Antibody Fv design against an Aliidiomarina N-acetyltransferase

The target is an N-acetyltransferase from Aliidiomarina, possibly a single domain of the protein: MPVHFRSLTCHDIDALIAIENACFVTDHLGRRSFRRLLQSPSAHLVGLQHQKTHALCAYALMLTRRNSAWWRLYSLAVDPKQQGQGLARILLQHCLQQAQKAAAQGMRLEVNVSNHSALALYYSCGFEVVDLLPQYYSDGADGFRMQLSFHP

The starting Fv, with VH and VL each numbered sequentially along the chain: VH: QVQLVQSGAEVKKPGASVKVSCKASGYTFTRLFLSWVRQAPGQGIEWMGWILLQMGITNYAQKVQGRVTMTTDRSTSTAYMDLRSLRSDDTAVYYCARLIKFSSSRSSKKDYEDVWGQGTTVTVSS VL: DVVMTQSPLSLPVTLGQPASISCRSSQSLLAYRGNNRLNWFQQRPGQSPRRLIYKASNLDSGVPDRFSGSGSGTDFTLKISRVEAEDVGFYYCMQHLTFAFTFGGGTKVEIK

The two are predicted to dock like this:
């Protein structure tokens, strides 16, 4: 559990790609996408780094828009070699704190309905299902829209 | 009024299967996580899983994983719980219930209250 | 795997006197500020359960105000300020922290 948060830069792209390839089979974010996101004021990439090895253990990508007070958690990924240590929860809670400090109304996300571990994580952190998204994913899988309002 | 009405009592032998029905009335079908729980004689309540009635998506308790199938018939607003390979310790009253709600992004007072079926007694004896 | 432990298992109470039921979870049920994933249910003899309290301390509609819930995190309490004859039955806590549920073992309330 000895980890710390840090903002990511273009020097982290190799590590981000490694996590993406290890966590996802299709629809990976590529180098060009990460480079663009790292330069975008509407994208917030946060990493979780191991204090001893300095390895990037996890990352989160949040998206914002000028016409919305809601932050969107677009991606949250933990290196499979580092899973089972509560890192996803730690990183998610940090992301929520960042959104709160930025005076966001809350956080929203979409999740595949069959991703039971992600559902359990988000629900246990205070997210609730607000909508059903039939055939939301490119493979035809259904999604839930979940949100956590900072001001109930 | 929102109601859940269950099928009648069943007597089964070990190794058989049972299928209990739960018909929802007065509900908007789109926003219902329907749980199945059971209560053995003189025992507490055990959660078996839930099904989202609109889409048929399920989440089963680990203890019954592999023996239970939950389904829905949207045309009749009816959910089913099929428990296979019955054993004597499956003897219980089985309930369908709404134990949690969707978060209200729209006002819906009926979606907030818990609702329980009347229970279905399943007896497994040789 | 969240374990719920209730005490006492049996609670004989004199009519008109208070009753207190404890529920402990193996994990914190506090999902977000003010949102403990903990409900209390009552089951009267021969009846289906009904929810009394949600989010640890919020009374459901139609539940008498002699019922109250308190606690946060891992330790929760259901109180009946003055037990009435209609309060006889079983009481269960339930956690829903991870979109999967666990009930406590139950507490039988009876008039002595």
């Amino acid at each position: 559990m000895p980890v710390h948060f840090r903002s990511l830069t273009c020097h982290d792209i190799d590590a981000l790609i490694a996590i993406e390839n290890a966590c996802f089979v299709t629809d990976h974010l590529g180098r060009r996408s990460f480079r663009r996101l790292l330069q975008s004021p509407s994208a917030h990439l946060v990493g979780l780094q191991h204090q001893k090895t300095h390895a990037l253990c996890a990352y989160a990508l949040m998206l914002t828009r000028r016409n919305s007070a809601w932050w969107r958690l677009y991606s949250l990924a933990v290196d499979p070699k580092q899973q089972g240590q509560g890192l996803a929860r730690i990183l998610l809670q940090h992301c929520l704190q960042q959104a709160q400090k930025a005076a966001a109304q809350g956080m929203r996300l979409e999740v595949n309905v069959s991703n039971h571990s992600a559902l359990a994580l988000y629900y246990s952190c205070g997210f609730e299902v607000v909508d059903l998204l039939p055939q939301y994913y490119s493979d035809g899988a259904d999604g839930f829209r979940m949100q956590l309002s900072f001001h109930p | 009024q929102v109601q859940l009405v269950q099928s009648g009592a069943e007597v089964k032998k070990p190794g058989a299967s049972v299928k209990v029905s739960c018909k929802a009335s007065g509900y908007t079908f789109t926003r219902l996580f329907l749980s199945w729980v059971r209560q053995a004689p003189g025992q507490g309540i055990e959660w078996m899983g839930w099904i989202l009635l609109q889409m048929g998506i399920t989440n089963y308790a680990q203890k019954v994983q592999g023996r239970v199938t939950m389904t829905t018939d949207r045309s009749t607003s009816t959910a089913y719980m099929d428990l296979r390979s019955l054993r004597s310790d499956d003897t219980a009253v089985y309930y369908c219930a709404r134990l949690i709600k969707f978060s209200s992004s729209r006002s819906s007072k009926k979606d907030y209250e818990d609702v329980w079926g009347q229970g279905t007694t399943v007896t497994v004896s040789s | 795997d969240v374990v719920m432990t209730q005490s006492p298992l049996s609670l004989p109470v004199t009519l008109g006197q208070p009753a207190s039921i404890s529920c402990r979870s193996s994990q914190s049920l506090l999902a977000y500020r003010g949102n403990n994933r903990l409900n209390w249910f009552q089951q009267r003899p021969g009846q289906s359960p009904r929810r009394l309290i949600y989010k640890a301390s919020n009374l459901d509609s139609g539940v008498p105000d002699r019922f109250s819930g308190s606690g946060s995190g891992t330790d929760f309490t259901l109180k009946i300020s003055r037990v009435e004859a209609e309060d006889v039955g079983f009481y269960y806590c339930m956690q829903h922290l991870t979109f999967a549920f666990t009930f406590g073992g139950g507490t039988k309330v009876e008039i002595k």

All structures and effects described here come from computational prediction, and none has been confirmed by experiment.

The first trial, R31Q in CDR-H1 of VH, is predicted to impair binding. VH Arg31 forms a salt bridge with the target's Asp131 and a hydrogen bond to the backbone of its Val130, whereas glutamine finds no lasting partner. Some contacts elsewhere also go, including that of VH Phe33 with target Phe144. A shorter, neutral side chain cannot pair charges with the aspartate, which probably explains the decline. The starting design remains the parent sequence.

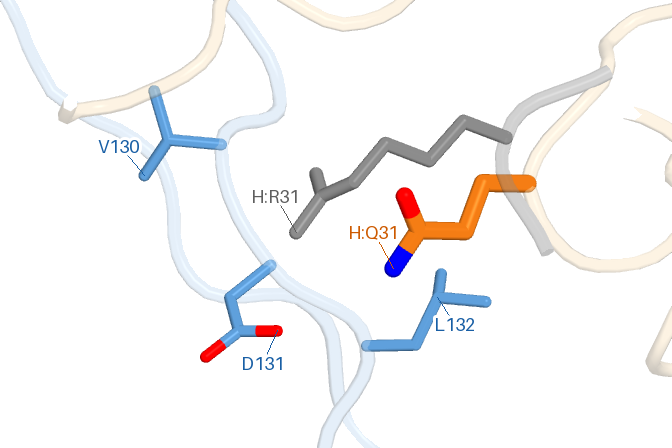
VH R31Q beside target Val130, Asp131 and Leu132, with the old side chain gray, the new one orange and target residues blue. The close-ups each come from a single predicted structure, whose polar contacts are dashed; the text counts only contacts that most of the models share.

R33N, in CDR-L1 of VL, is predicted to boost binding. The arginine hydrogen bonds to the backbone of target Phe150. The asparagine bonds instead to the backbone of target Ser149 and rests against Leu148. Next door, VL Tyr32 gains contacts with Leu96 and Gln97 on a target helix, so the compact side chain may let the loop sit closer. The edit enters the parent sequence.

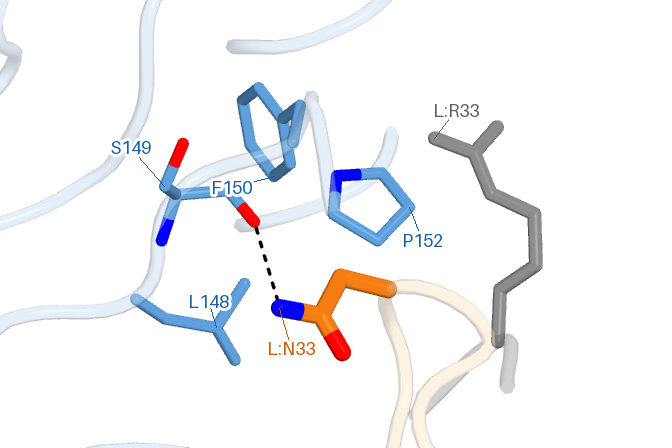
VL R33N with target Leu148, Ser149, Phe150 and Pro152.

With T98V in CDR-L3 of VL, the model again predicts improved binding. The threonine only grazes target Tyr123, and the similarly shaped but nonpolar valine has no steady target contact. Elsewhere, VH Trp50 picks up target Leu119, VH Ile57 picks up Phe144, and the backbone of VL His96 bonds to Tyr123, while VL Asn33 loses its new contacts. The local contacts do not explain the gain, which may be indirect. T98V is carried forward.

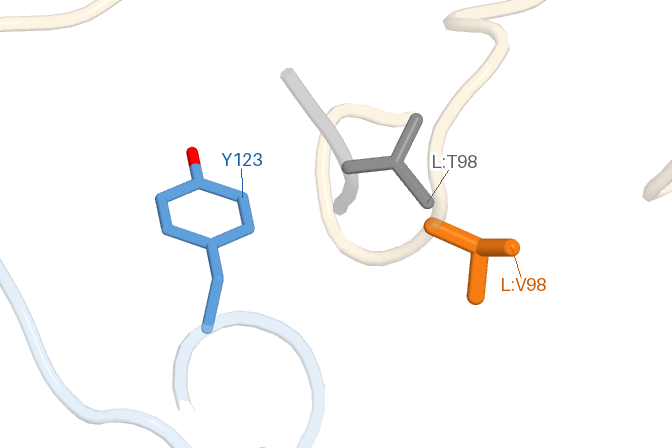
VL T98V near target Tyr123.

Y32H in CDR-L1 of VL is predicted to diminish binding. In the parent sequence, VL Tyr32 lies against Leu96, Gln97 and Gln100 of the target helix and reaches across to Leu148 and Phe150. It also hydrogen bonds to Gln100 and the backbone of Gln97, and makes a backbone-to-backbone bond with Cys125. Histidine keeps Leu96, Leu148 and Cys125 and touches Gln93, but gives up Gln97, Gln100 and Phe150. Its smaller, more polar ring seems unable to span the site, and tyrosine stays.

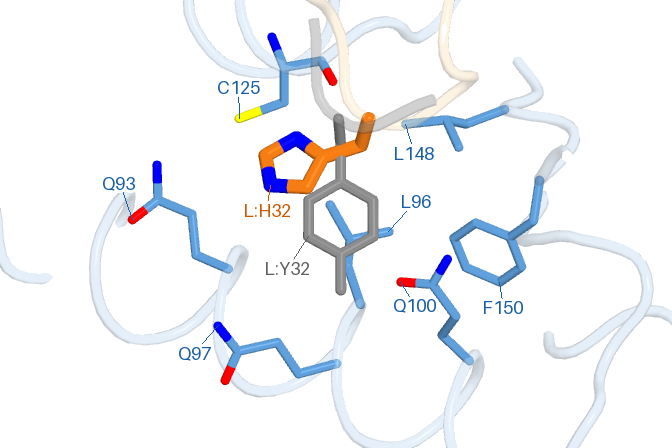
VL Y32H among target Gln93, Leu96, Gln97, Gln100, Cys125, Leu148 and Phe150.

At the same position, VL Y32T is predicted to impair binding severely. Of the broad surface that tyrosine covers, threonine packs only against target Leu96, and it hydrogen bonds to the backbone of Cys125. So short a side chain probably leaves most of the site unfilled. The edit is dropped.

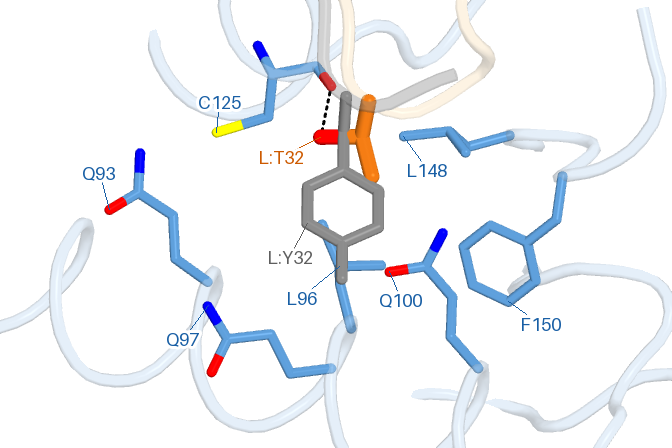
VL Y32T with target Gln93, Leu96, Gln97, Gln100, Cys125, Leu148 and Phe150.

Combining VH R106G with VL Y32F/H96S leaves predicted binding about the same. VL Phe32 retains all of tyrosine's packing and the backbone bond to target Cys125, without the hydrogen bonds to Gln97 and Gln100. In CDR-L3, VL Ser96 keeps the backbone bond to target Tyr123 but loses histidine's additional bond to it. VH position 106, in CDR-H3, has no steady target contact either way, and VL Asn33 regains target Leu148 and Ser149. The result suggests that the tyrosine hydroxyl is dispensable, although opposing effects could cancel. The parent sequence is unchanged.

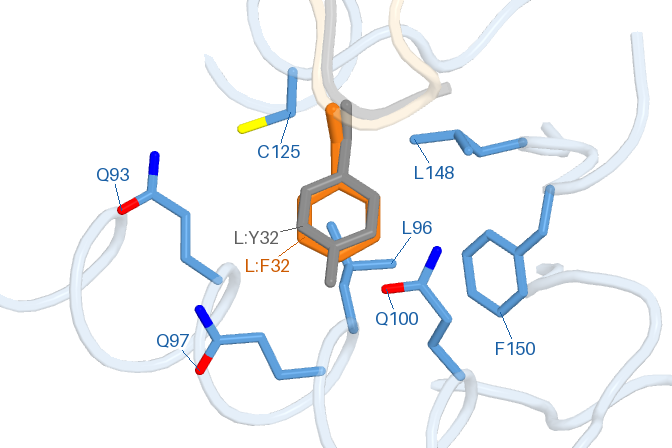
VL Y32F with target Gln93, Leu96, Gln97, Gln100, Cys125, Leu148 and Phe150.

Predicted binding is diminished by VL Y32L. Leucine packs against target Gln93, Leu96 and Cys125 and preserves the backbone bond, but it misses Gln97, Gln100, Leu148 and Phe150, all of which tyrosine reaches. Hydrophobicity alone appears insufficient. Taken together, the variants here suggest that the length and flat face of a six-membered aromatic ring are what fit. Leucine is not kept.

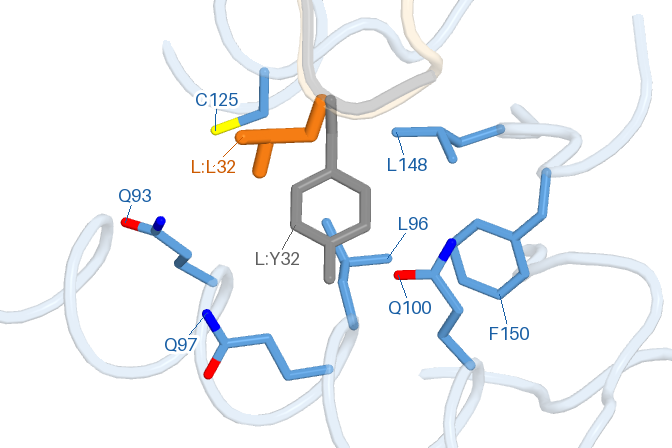
VL Y32L with target Gln93, Leu96, Gln97, Gln100, Cys125, Leu148 and Phe150.

The trial of VH I57V with VL A31V/Y32F is predicted to improve binding. In CDR-L1, VL Ala31 only brushes target Cys125 and Gly126, where a helix gives way to a loop, and the bulkier valine packs against both. VL Phe32 again preserves tyrosine's packing, while VL Asn33 engages target Leu148, Ser149 and Phe150. In CDR-H2, VH Val57 keeps target Val113 but loses Phe144. Better filling around CDR-L1 is a plausible cause, but no edit here is tested alone, so the credit belongs to the set. All three join the parent sequence.

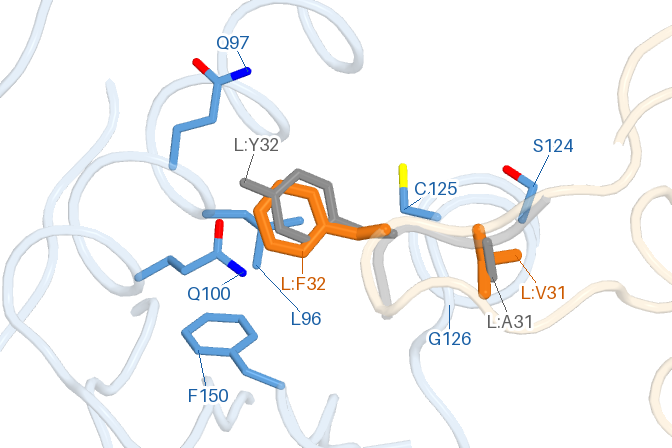
VL A31V/Y32F with target Leu96, Gln97, Gln100, Ser124, Cys125, Gly126 and Phe150.

S103V in CDR-H3 of VH has little predicted effect on binding. The serine hydrogen bonds to target Glu128, and valine replaces that bond with packing against the same residue. Both make a backbone-to-backbone bond with Val129 in a target strand, so the main chain may matter more here than the side chain. Serine is retained.

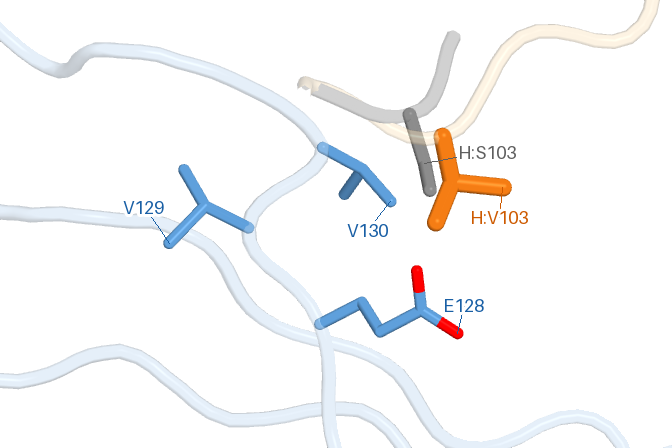
VH S103V beside target Glu128, Val129 and Val130.

Together, VH F33V/L52P and VL F99L are predicted to impair binding. VH Phe33 in CDR-H1 packs against target Val129 and Phe144, and VL Phe99 in CDR-L3 against Ala120 and Tyr123, but neither smaller replacement holds a steady contact. In CDR-H2, VH Leu52 covers target Leu132 and Phe144, whereas proline hardly reaches Phe144 and may also constrain the loop. VH Phe102 gains contact with Phe144 and loses Asp131. The loss of hydrophobic packing is the likely cause, though it cannot be assigned to any one edit. None is adopted.

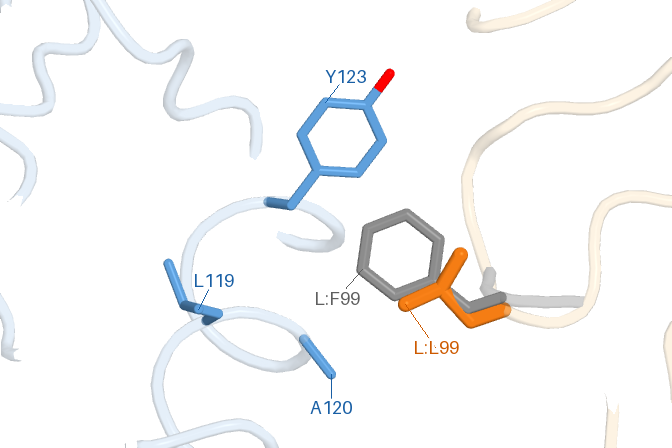
VL F99L near target Leu119, Ala120 and Tyr123.

Predicted binding holds about level with S105D in CDR-H3 of VH. The serine has no steady target contact, and aspartate comes only to the fringe of target Arg108 and Gln147. Despite the nearby positive charge, no salt bridge appears, and the parent sequence stands.

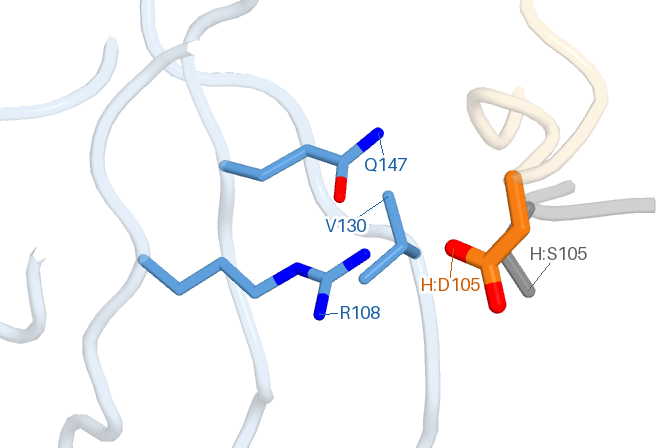
VH S105D with target Arg108, Val130 and Gln147.

VH R106G, now tried alone, makes no appreciable difference to predicted binding. Neither arginine nor glycine engages the target from this part of CDR-H3, which is consistent with tolerance for losing the whole side chain. The edit is set aside.

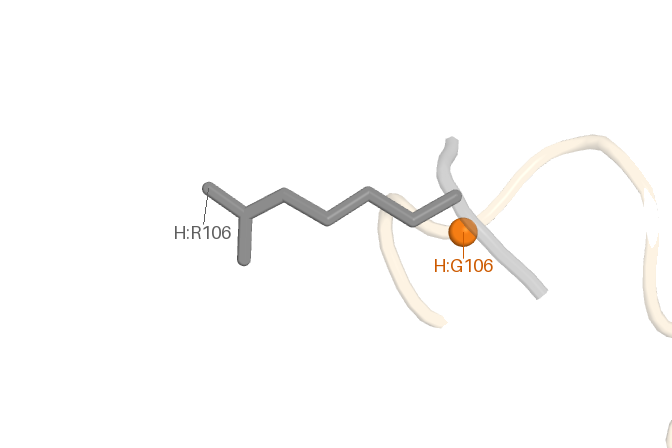
VH R106G, with no target residue close enough to be drawn.

One position further along, VH S107K is also predicted to be neutral. Neither serine nor lysine makes a steady target contact. A salt bridge between VH Lys101 and target Glu128 disappears, which suggests that this pairing is not essential. The parent sequence keeps its serine.

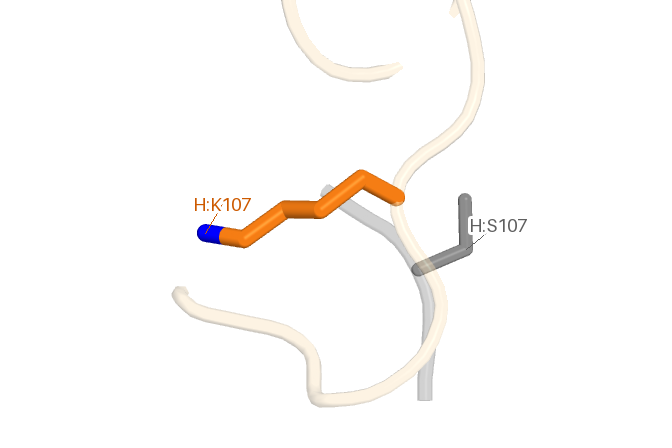
VH S107K, with no target residue near enough to be shown.

N35H in CDR-L1 of VL leaves predicted binding essentially unchanged. The asparagine just skims Pro152, the last residue of the target sequence, and histidine packs against it. VL Asn33 meanwhile loses its packing against target Phe150, so one contact may simply offset the other. The edit is not carried forward.

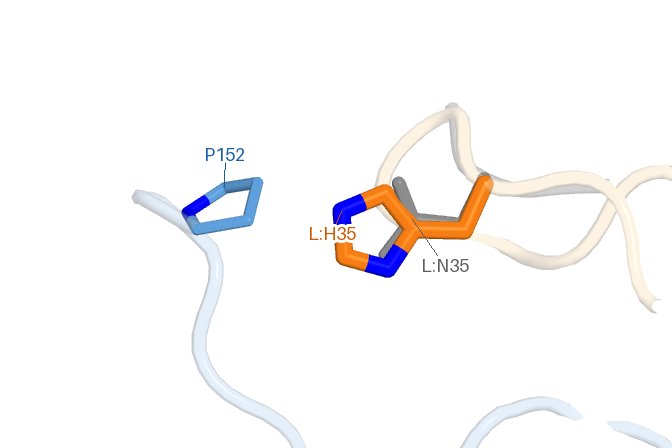
VL N35H beside target Pro152.

The best design overall carries VH I57V and VL A31V/Y32F/R33N/T98V. It is predicted to bind much better than the starting Fv, and its interface is modelled with confidence.

Its sequence is: VH: QVQLVQSGAEVKKPGASVKVSCKASGYTFTRLFLSWVRQAPGQGIEWMGWILLQMGVTNYAQKVQGRVTMTTDRSTSTAYMDLRSLRSDDTAVYYCARLIKFSSSRSSKKDYEDVWGQGTTVTVSS VL: DVVMTQSPLSLPVTLGQPASISCRSSQSLLVFNGNNRLNWFQQRPGQSPRRLIYKASNLDSGVPDRFSGSGSGTDFTLKISRVEAEDVGFYYCMQHLVFAFTFGGGTKVEIK

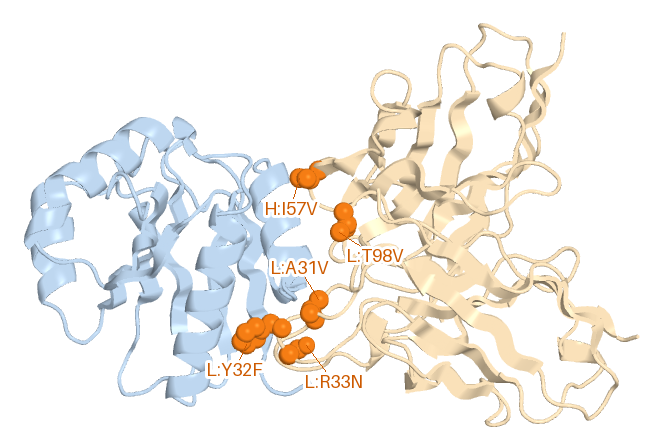
The whole final complex, with the target pale blue, the binder pale orange and side chains that differ from the start as orange spheres.

Against this target, the predictions favor a large aromatic ring at VL position 32, spanning from the target's Leu96, Gln97 and Gln100 to its Leu148 and Phe150. Tyrosine and phenylalanine both cover this site. Beside it, they favor asparagine over arginine at VL position 33. Valine at VL position 31, against target Cys125 and Gly126, is supported only as part of a combination, and valine at VL position 98 seems to help indirectly.

Along the target strand from Glu128 to Leu132, the predictions favor keeping the positive charge of VH Arg31 opposite Asp131. They also favor, as a group, the bulky hydrophobic side chains of VH Phe33 and Leu52 around target Phe144 and VL Phe99 at target Tyr123. VH Phe102 packs along the strand and VL Arg37 bonds to the target backbone at Tyr123, Gly126 and Phe127, but neither is tested by an edit.

The changes to avoid are histidine, leucine and especially threonine at VL position 32, glutamine in place of VH Arg31, and shrinking the hydrophobic group all at once. The edits tried at VH positions 103 and 105 to 107 and at VL position 35 are tolerated but bring no predicted gain.